The target was an acylneuraminate cytidylyltransferase family protein, or possibly one domain of it, and the binder was a 63-residue minibinder.

Target sequence: MSVLGLVPCRGGSKGIPRKNVREVAGEPLLAHTVRASCDAERVDRTVVSTDDAEIKEAALEAGADVPFDRPAELATDEALIEPVIEHAVEWLREHEGETYDTIALLQATAPLRTAEHVDEAVATYEAEDADSLVAVSEGDSYRWRETPDGAEIVNYDSRKRRQEKEPEYVESGALYLVDTDLFLETGDLQAGKTALSVLDRVSALDIDEPFELWMADEILSEWRT

Starting binder: GIKKVSSRDENGNPVLARKDAIESIKYMLGDDNEKTDEEIRELADEAFESYKDYGYTAYEVID

Computed backbone of the complex, before any changes:
Amino acid sequence: MSVLGLVPCRGGSKGIPRKNVREVAGEPLLAHTVRASCDAERVDRTVVSTDDAEIKEAALEAGADVPFDRPAELATDEALIEPVIEHAVEWLREHEGETYDTIALLQATAPLRTAEHVDEAVATYEAEDADSLVAVSEGDSYRWRETPDGAEIVNYDSRKRRQEKEPEYVESGALYLVDTDLFLETGDLQAGKTALSVLDRVSALDIDEPFELWMADEILSEWRT
Amino acid sequence: GIKKVSSRDENGNPVLARKDAIESIKYMLGDDNEKTDEEIRELADEAFESYKDYGYTAYEVID
Repeated sequence: MSVLGLVPCRGGSKGIPRKNVREVAGEPLLAHTVRASCDAERVDRTVVSTDDAEIKEAALEAGADVPFDRPAELATDEALIEPVIEHAVEWLREHEGETYDTIALLQATAPLRTAEHVDEAVATYEAEDADSLVAVSEGDSYRWRETPDGAEIVNYDSRKRRQEKEPEYVESGALYLVDTDLFLETGDLQAGKTALSVLDRVSALDIDEPFELWMADEILSEWRT
Repeated sequence: GIKKVSSRDENGNPVLARKDAIESIKYMLGDDNEKTDEEIRELADEAFESYKDYGYTAYEVID
């Protein structure tokens, strides 16, 4: 089974300007994800999709390939991730004759996800004979919704007093796997039978705001050294 | 997935309260960490400085 590691890194960002090249533990943010992909034994190639020259240079320095420029229309604030994946897969097929059985989408905003996490996810994906996989962490919140007849809990049955609460999971952007042909057919990153890869709370950190960027820097520089 | 610690002002810009920073630092450290309350406050102070470096607002919440 061949696996393409794809790391989408556009130049624009909303919450943190220039997020993908902000320094975390002495390196650009994206470098941590590129290294995790390159060091994963189950990933055959690591490709960064970017519209930005500084990001391209940082990606190459971290060991990724950058064989194409991301089209500008796929790098706007409104751009969806699925067309970005489709463009990368189609470009590699058309210009290099390269095809991969599975896409591993790895977001640079999860710098604490390691190569070992990627390899474990691929092993789970194969062992479950899955069509897709999503990285998650355990949720510990009760969720509520309003109804015309009053509020109700949606993630367990409180009326019957369950003796054992079933685990609930919250999606992390750290890692997605999907069968390439099924993705191209459906446009769905979570197509078919979906498996889960469960990350601990620290490894699942997603960076959206300056506090999380500071936290990732602290963890990598001081806590995990 | 991860507990977020910042709120937003009326313009959508992130703001950080000291109480929220301390709580999140404790959460990420875990229950069996060896840091004192003063060491955790010092970490929160470092997080506040990072907000200023990005031009965002950090608030100290008075108990």

The site lay mostly near the target's C-terminus, where helices displayed Pro210, Phe211, Leu213, Trp214, Met215 and Trp223. Around this hydrophobic surface sat the acidic Asp208, Glu209, Glu212 and Glu218. The binder faced it with two helices, short strands and loops. All structures and outcomes here were computed, and none was verified by measurement. Each step changed the parent, meaning the best design up to that point.

With A47E/Y54W, the predicted association with the target deteriorated sharply. In the binder's second helix, Ala47 had rested against target Phe211 and Trp214, and Tyr54 against Arg22, Pro210 and Leu213. The variant had no reliable placement and was dropped. Burying a carboxylate among aromatic rings was a plausible cause, although the larger tryptophan could also have contributed.

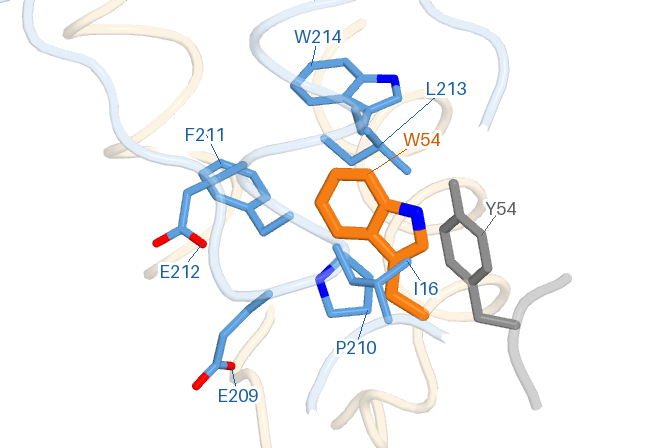
Y54W laid onto the parent's pose near target Pro210 and Leu213, with the old side chain gray, the new one orange and target residues blue. The close-ups each come from a single predicted structure, whose polar contacts are dashed; the description keeps to bonds found in a majority of the models.

My read on Y27F/A47Y was a probable large loss in affinity. Binder Tyr27, in the first helix, had touched target Arg201 and hydrogen-bonded to its backbone, while Ala47 faced Phe211 and Trp214. No dependable pose emerged. Phenylalanine removed a hydroxyl and tyrosine added a whole ring where a methyl had been, but this step could not separate their effects.

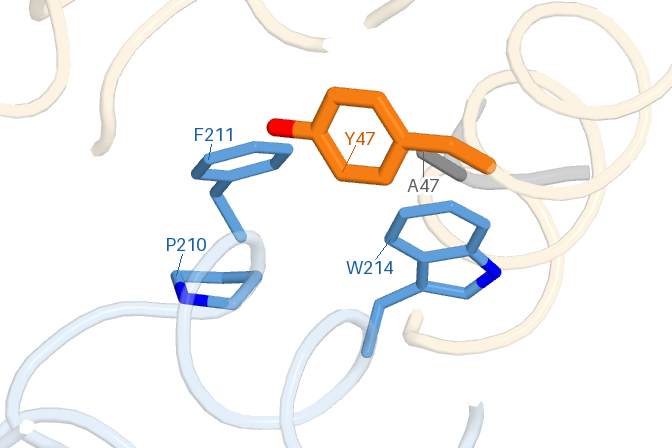
A47Y beside target Pro210, Phe211 and Trp214.

Variant L29D/L43Q was predicted to be strongly affinity-lowering. Binder Leu29 had met target Trp223, and Leu43 had lain against Trp214 and Glu218. The new complex could not be modelled with confidence. Both changes put polar groups where leucines had covered tryptophans, so lost hydrophobic burial at either position was a reasonable explanation.

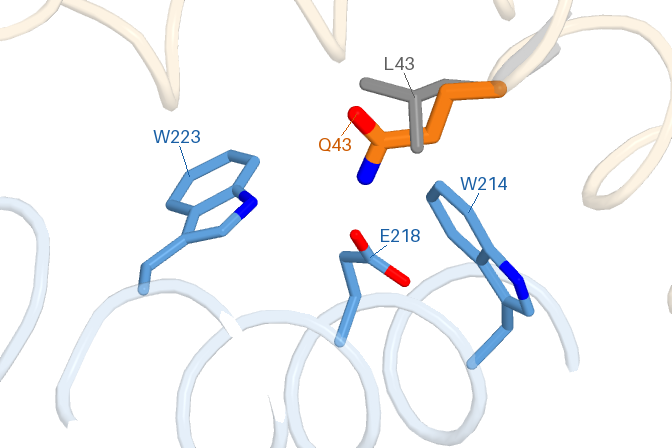
L43Q laid onto the parent's pose near target Trp214, Glu218 and Trp223.

With V5P/E46Q, computed binding came out stronger than for the parent. In the binder's N-terminal loop, Val5 had touched target Phe211, whereas proline leaned on Glu209. Binder Glu46 had sat against Trp214, close to the like-charged Glu218, and glutamine only grazed the two. Elsewhere, binder Lys4 gained a salt bridge to target Glu212, Ile25 reached Trp223, and Met28 formed a backbone hydrogen bond with Arg201. Relief of charge repulsion or a stiffer loop could have explained the gain. Both changes were carried forward.

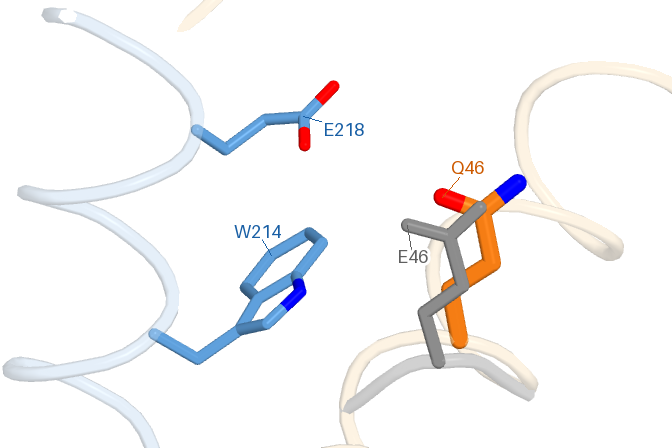
E46Q beside target Trp214 and Glu218.

The next step tried Y51F, and the expected affinity was neither raised nor lowered. Binder Tyr51, in the second helix, had contacted target Pro210, and phenylalanine contacted both Pro210 and Phe211. The ring apparently did the useful work in this parent, with little need for the hydroxyl. As there was no clear gain, tyrosine stayed.

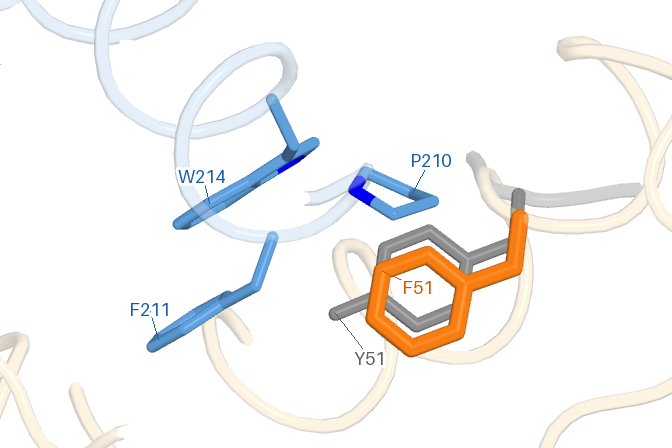
Y51F beside target Pro210, Phe211 and Trp214.

With I2Y, the modelled association improved. Binder Ile2, in the N-terminal loop, had touched target Phe211. Tyrosine lay against Leu205 and Glu212 and hydrogen-bonded to the glutamate. Binder Pro5 shifted from Glu209 to Phe211, and Lys4 gave up its bridge to Glu212 while settling against Asp208. A ring with a polar tip seemed well suited to this boundary between hydrophobic and acidic surface, and the variant became the parent.

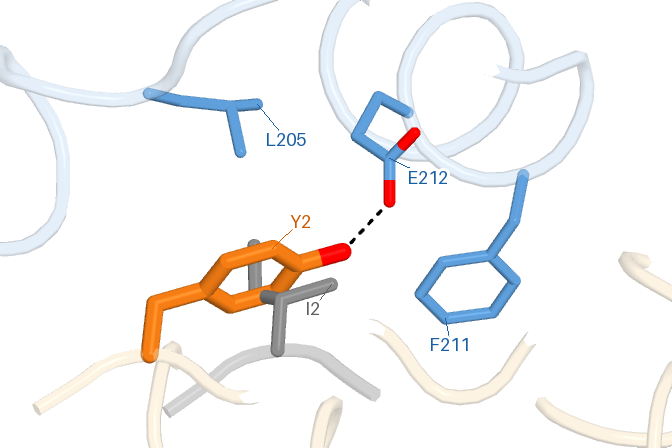
I2Y beside target Leu205, Phe211 and Glu212.

For G1K, the prediction was a large loss in affinity. Binder Gly1 had made a backbone hydrogen bond with target Asp140, but lysine merely brushed Asp140 and Ser141. Binder Lys4 also shifted its packing from Asp208 to Glu212. Adding a side chain may have disturbed the way the terminus lay, though these small movements did not fully explain so large an effect. Glycine was retained.

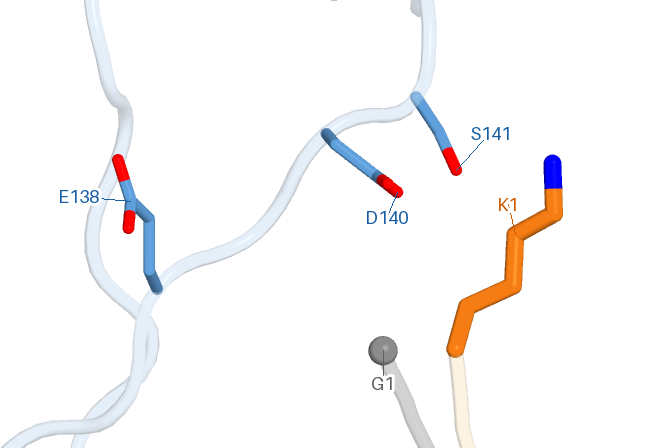
G1K near target Glu138, Asp140 and Ser141.

Variant A47L was scored by the prediction as strongly affinity-lowering. Where binder Ala47 had fitted against target Phe211 and Trp214, leucine left no credible pose. This change stood alone, so it showed that the position could be sensitive even to a hydrophobic replacement. The helix probably approached the rings too closely to admit a larger side chain, which would also fit the earlier glutamate and tyrosine results.

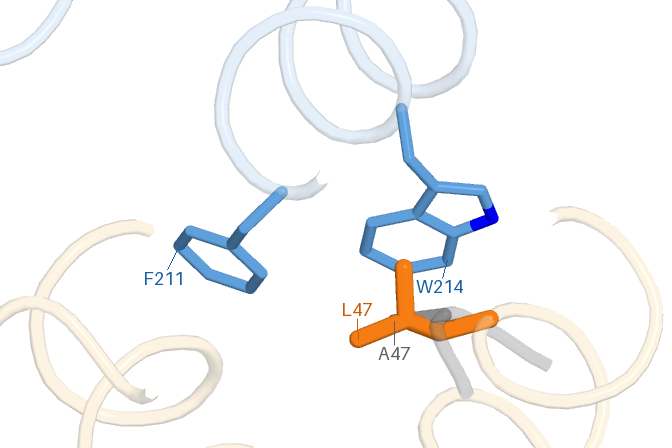
A47L beside target Phe211 and Trp214.

With A47V/Y54M, predicted binding came out far weaker than for the parent. Binder Val47 kept alanine's contacts with target Phe211 and Trp214. Met54 touched Ile16, Pro210 and Leu213, where tyrosine had touched Arg22 and Leu213. New hydrogen bonds appeared, from binder Ser6 and Tyr51 to target Glu209 and from Gln46 to Trp214. However, binder Leu16 and Ala21 lost Phe211, and Met28 lost Leu205. Valine may have wedged the surfaces apart, but the methionine could not be ruled out. Neither change was kept.

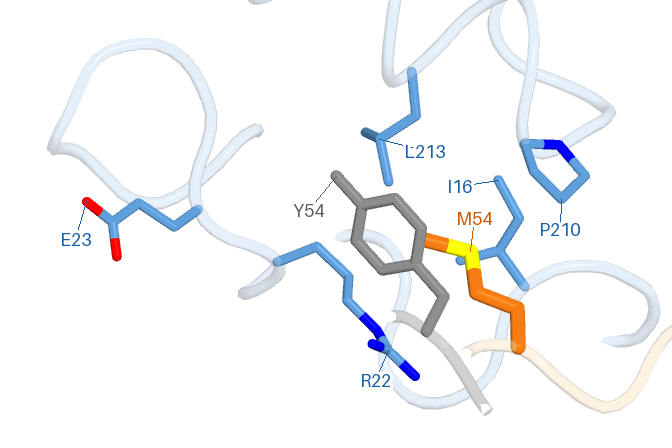
Y54M beside target Ile16, Arg22, Pro210 and Leu213.

K4Y was next, and its predicted effect was a steep drop in affinity. Binder Lys4 had lain along target Asp208 and formed a salt bridge with it. Tyrosine touched Phe211 instead, and binder Tyr2 lost both its packing and its hydrogen bond with Glu212. The extra aromatic contact apparently could not make up for removing a positive charge beside an acidic loop and unsettling a neighbor.

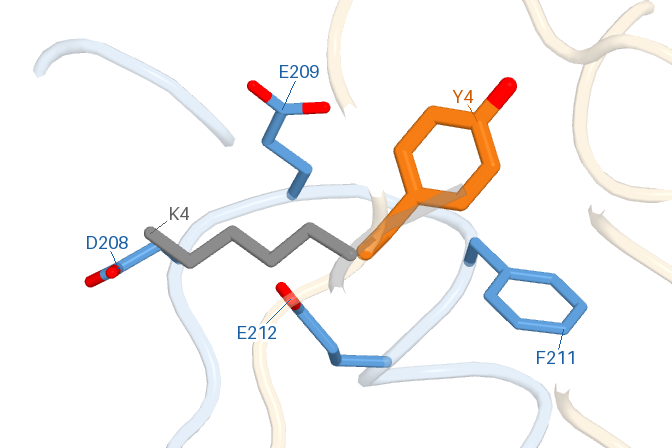
K4Y among target Asp208, Glu209, Phe211 and Glu212.

My read on L43R/D53K was, in all likelihood, a major loss in affinity. Binder Leu43 had contacted target Trp214 and Glu218, while Asp53 had only skimmed Arg22. The variant found no trustworthy pose. Arginine might have paired with Glu218, but it sacrificed a compact hydrophobic contact, and lysine brought a like charge toward Arg22. Either could have been responsible.

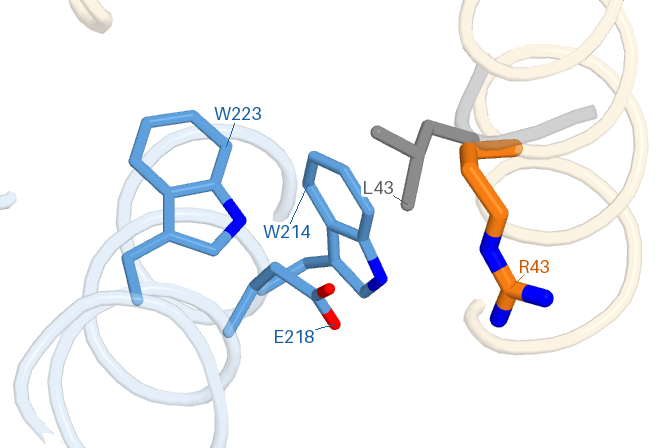
L43R laid onto the parent's pose near target Trp214, Glu218 and Trp223.

Variant S6L/A58D was predicted to be affinity-enhancing. Binder Ser6, on the first strand, had scarcely reached target Glu209, whereas leucine rested against it, presumably along its aliphatic stem. Binder position 58, in a loop, made no lasting target contact as either alanine or aspartate. The gain came despite the loss of binder Gly1's hydrogen bond to target Asp140, Arg8's salt bridge to Glu209 and Lys4's packing against Asp208. Leucine offered the more direct explanation, but it was never tested alone. Both changes entered the parent.

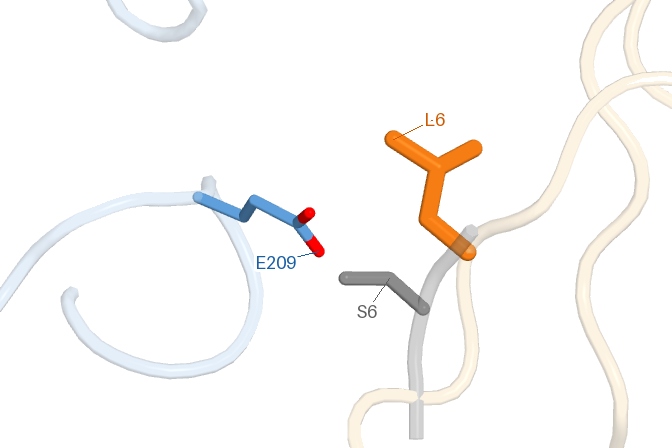
S6L beside target Glu209.

With L43P/A47L, modelled binding came out much weaker than for the parent. Binder Leu43 and Ala47, one helical turn apart, had both met target Trp214, with Ala47 also meeting Phe211. The variant could not be placed with any certainty. Proline tends to break helices, but A47L alone had already produced a similar result, so this step said little about proline itself.

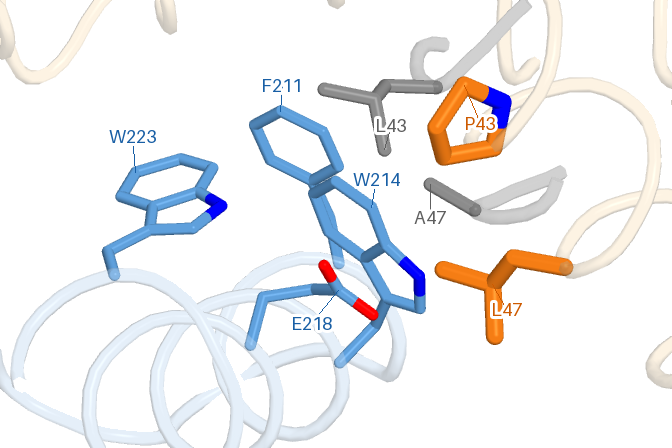
L43P/A47L laid onto the parent's pose near target Phe211, Trp214, Glu218 and Trp223.

L29V followed, and relative to the parent the computed affinity was greatly lowered. Binder Val29 still touched target Trp223, as leucine had. Yet binder Ile25 lost that tryptophan and Tyr2 lost Leu205, while Gln46 gained contact with Trp214. Valine is shorter, β-branched and less comfortable in a helix, so it may have shifted how the first helix sat. Leucine stayed.

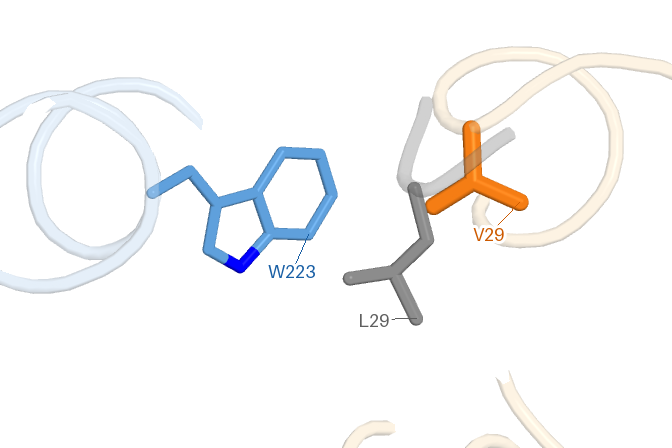
L29V beside target Trp223.

With I25V/D53Q, the predicted association deteriorated severely. Binder Ile25 had spanned target Phe211, Trp214 and Trp223, whereas Asp53 lay at the fringe near Arg22. No convincing pose remained. Trimming a methyl group from so central a residue was the more obvious suspect, although the loss of aspartate's charge could also have mattered. The parent was left unchanged.

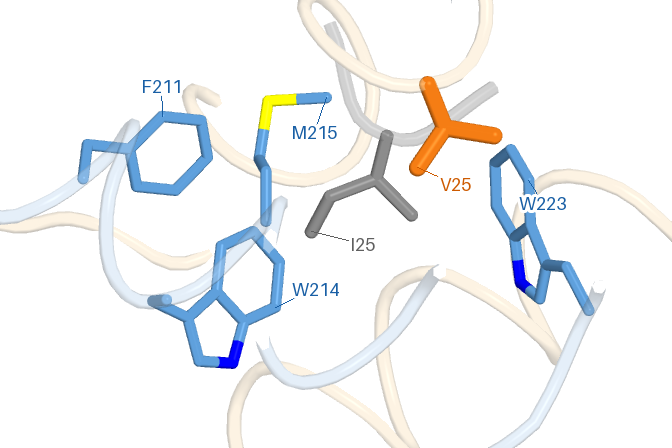
I25V among target Phe211, Trp214, Met215 and Trp223.

The best design overall carried I2Y/V5P/S6L/E46Q/A58D. It was predicted to bind far better than the starting binder, and its interface was modelled with confidence.

Final binder: GYKKPLSRDENGNPVLARKDAIESIKYMLGDDNEKTDEEIRELADQAFESYKDYGYTDYEVID

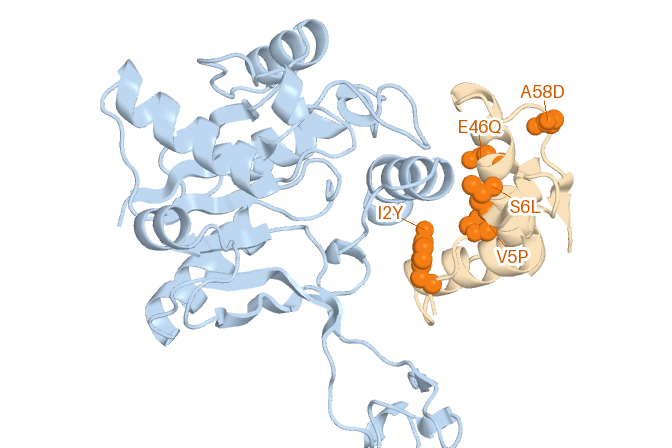
The whole final complex, with the target pale blue, the binder pale orange and the side chains that differ from the start as orange spheres.

For this target, the predictions favored closely fitted hydrophobic cover over Phe211, Trp214 and Trp223. On the binder, that meant a small alanine at 47, leucine at 29 and, on evidence from paired changes only, isoleucine at 25 and leucine at 43. The binder's untested Met28 covered target Val202, Leu205 and Met215. Tyrosine or phenylalanine served at binder position 51 against target Pro210, and Tyr54 remained beside Leu213.

At the acidic rim, the predictions favored binder Tyr2 hydrogen-bonded to target Glu212 and Lys4 paired with Asp208, with glycine kept at position 1. Binder Pro5 against Phe211, Leu6 against Glu209 and a neutral Gln46, finally hydrogen-bonded to Trp214, were favored as members of pairs. The changes to avoid were added bulk at binder position 47, shorter or polar side chains against the target's tryptophans, and trading the charge of binder Lys4 for another ring.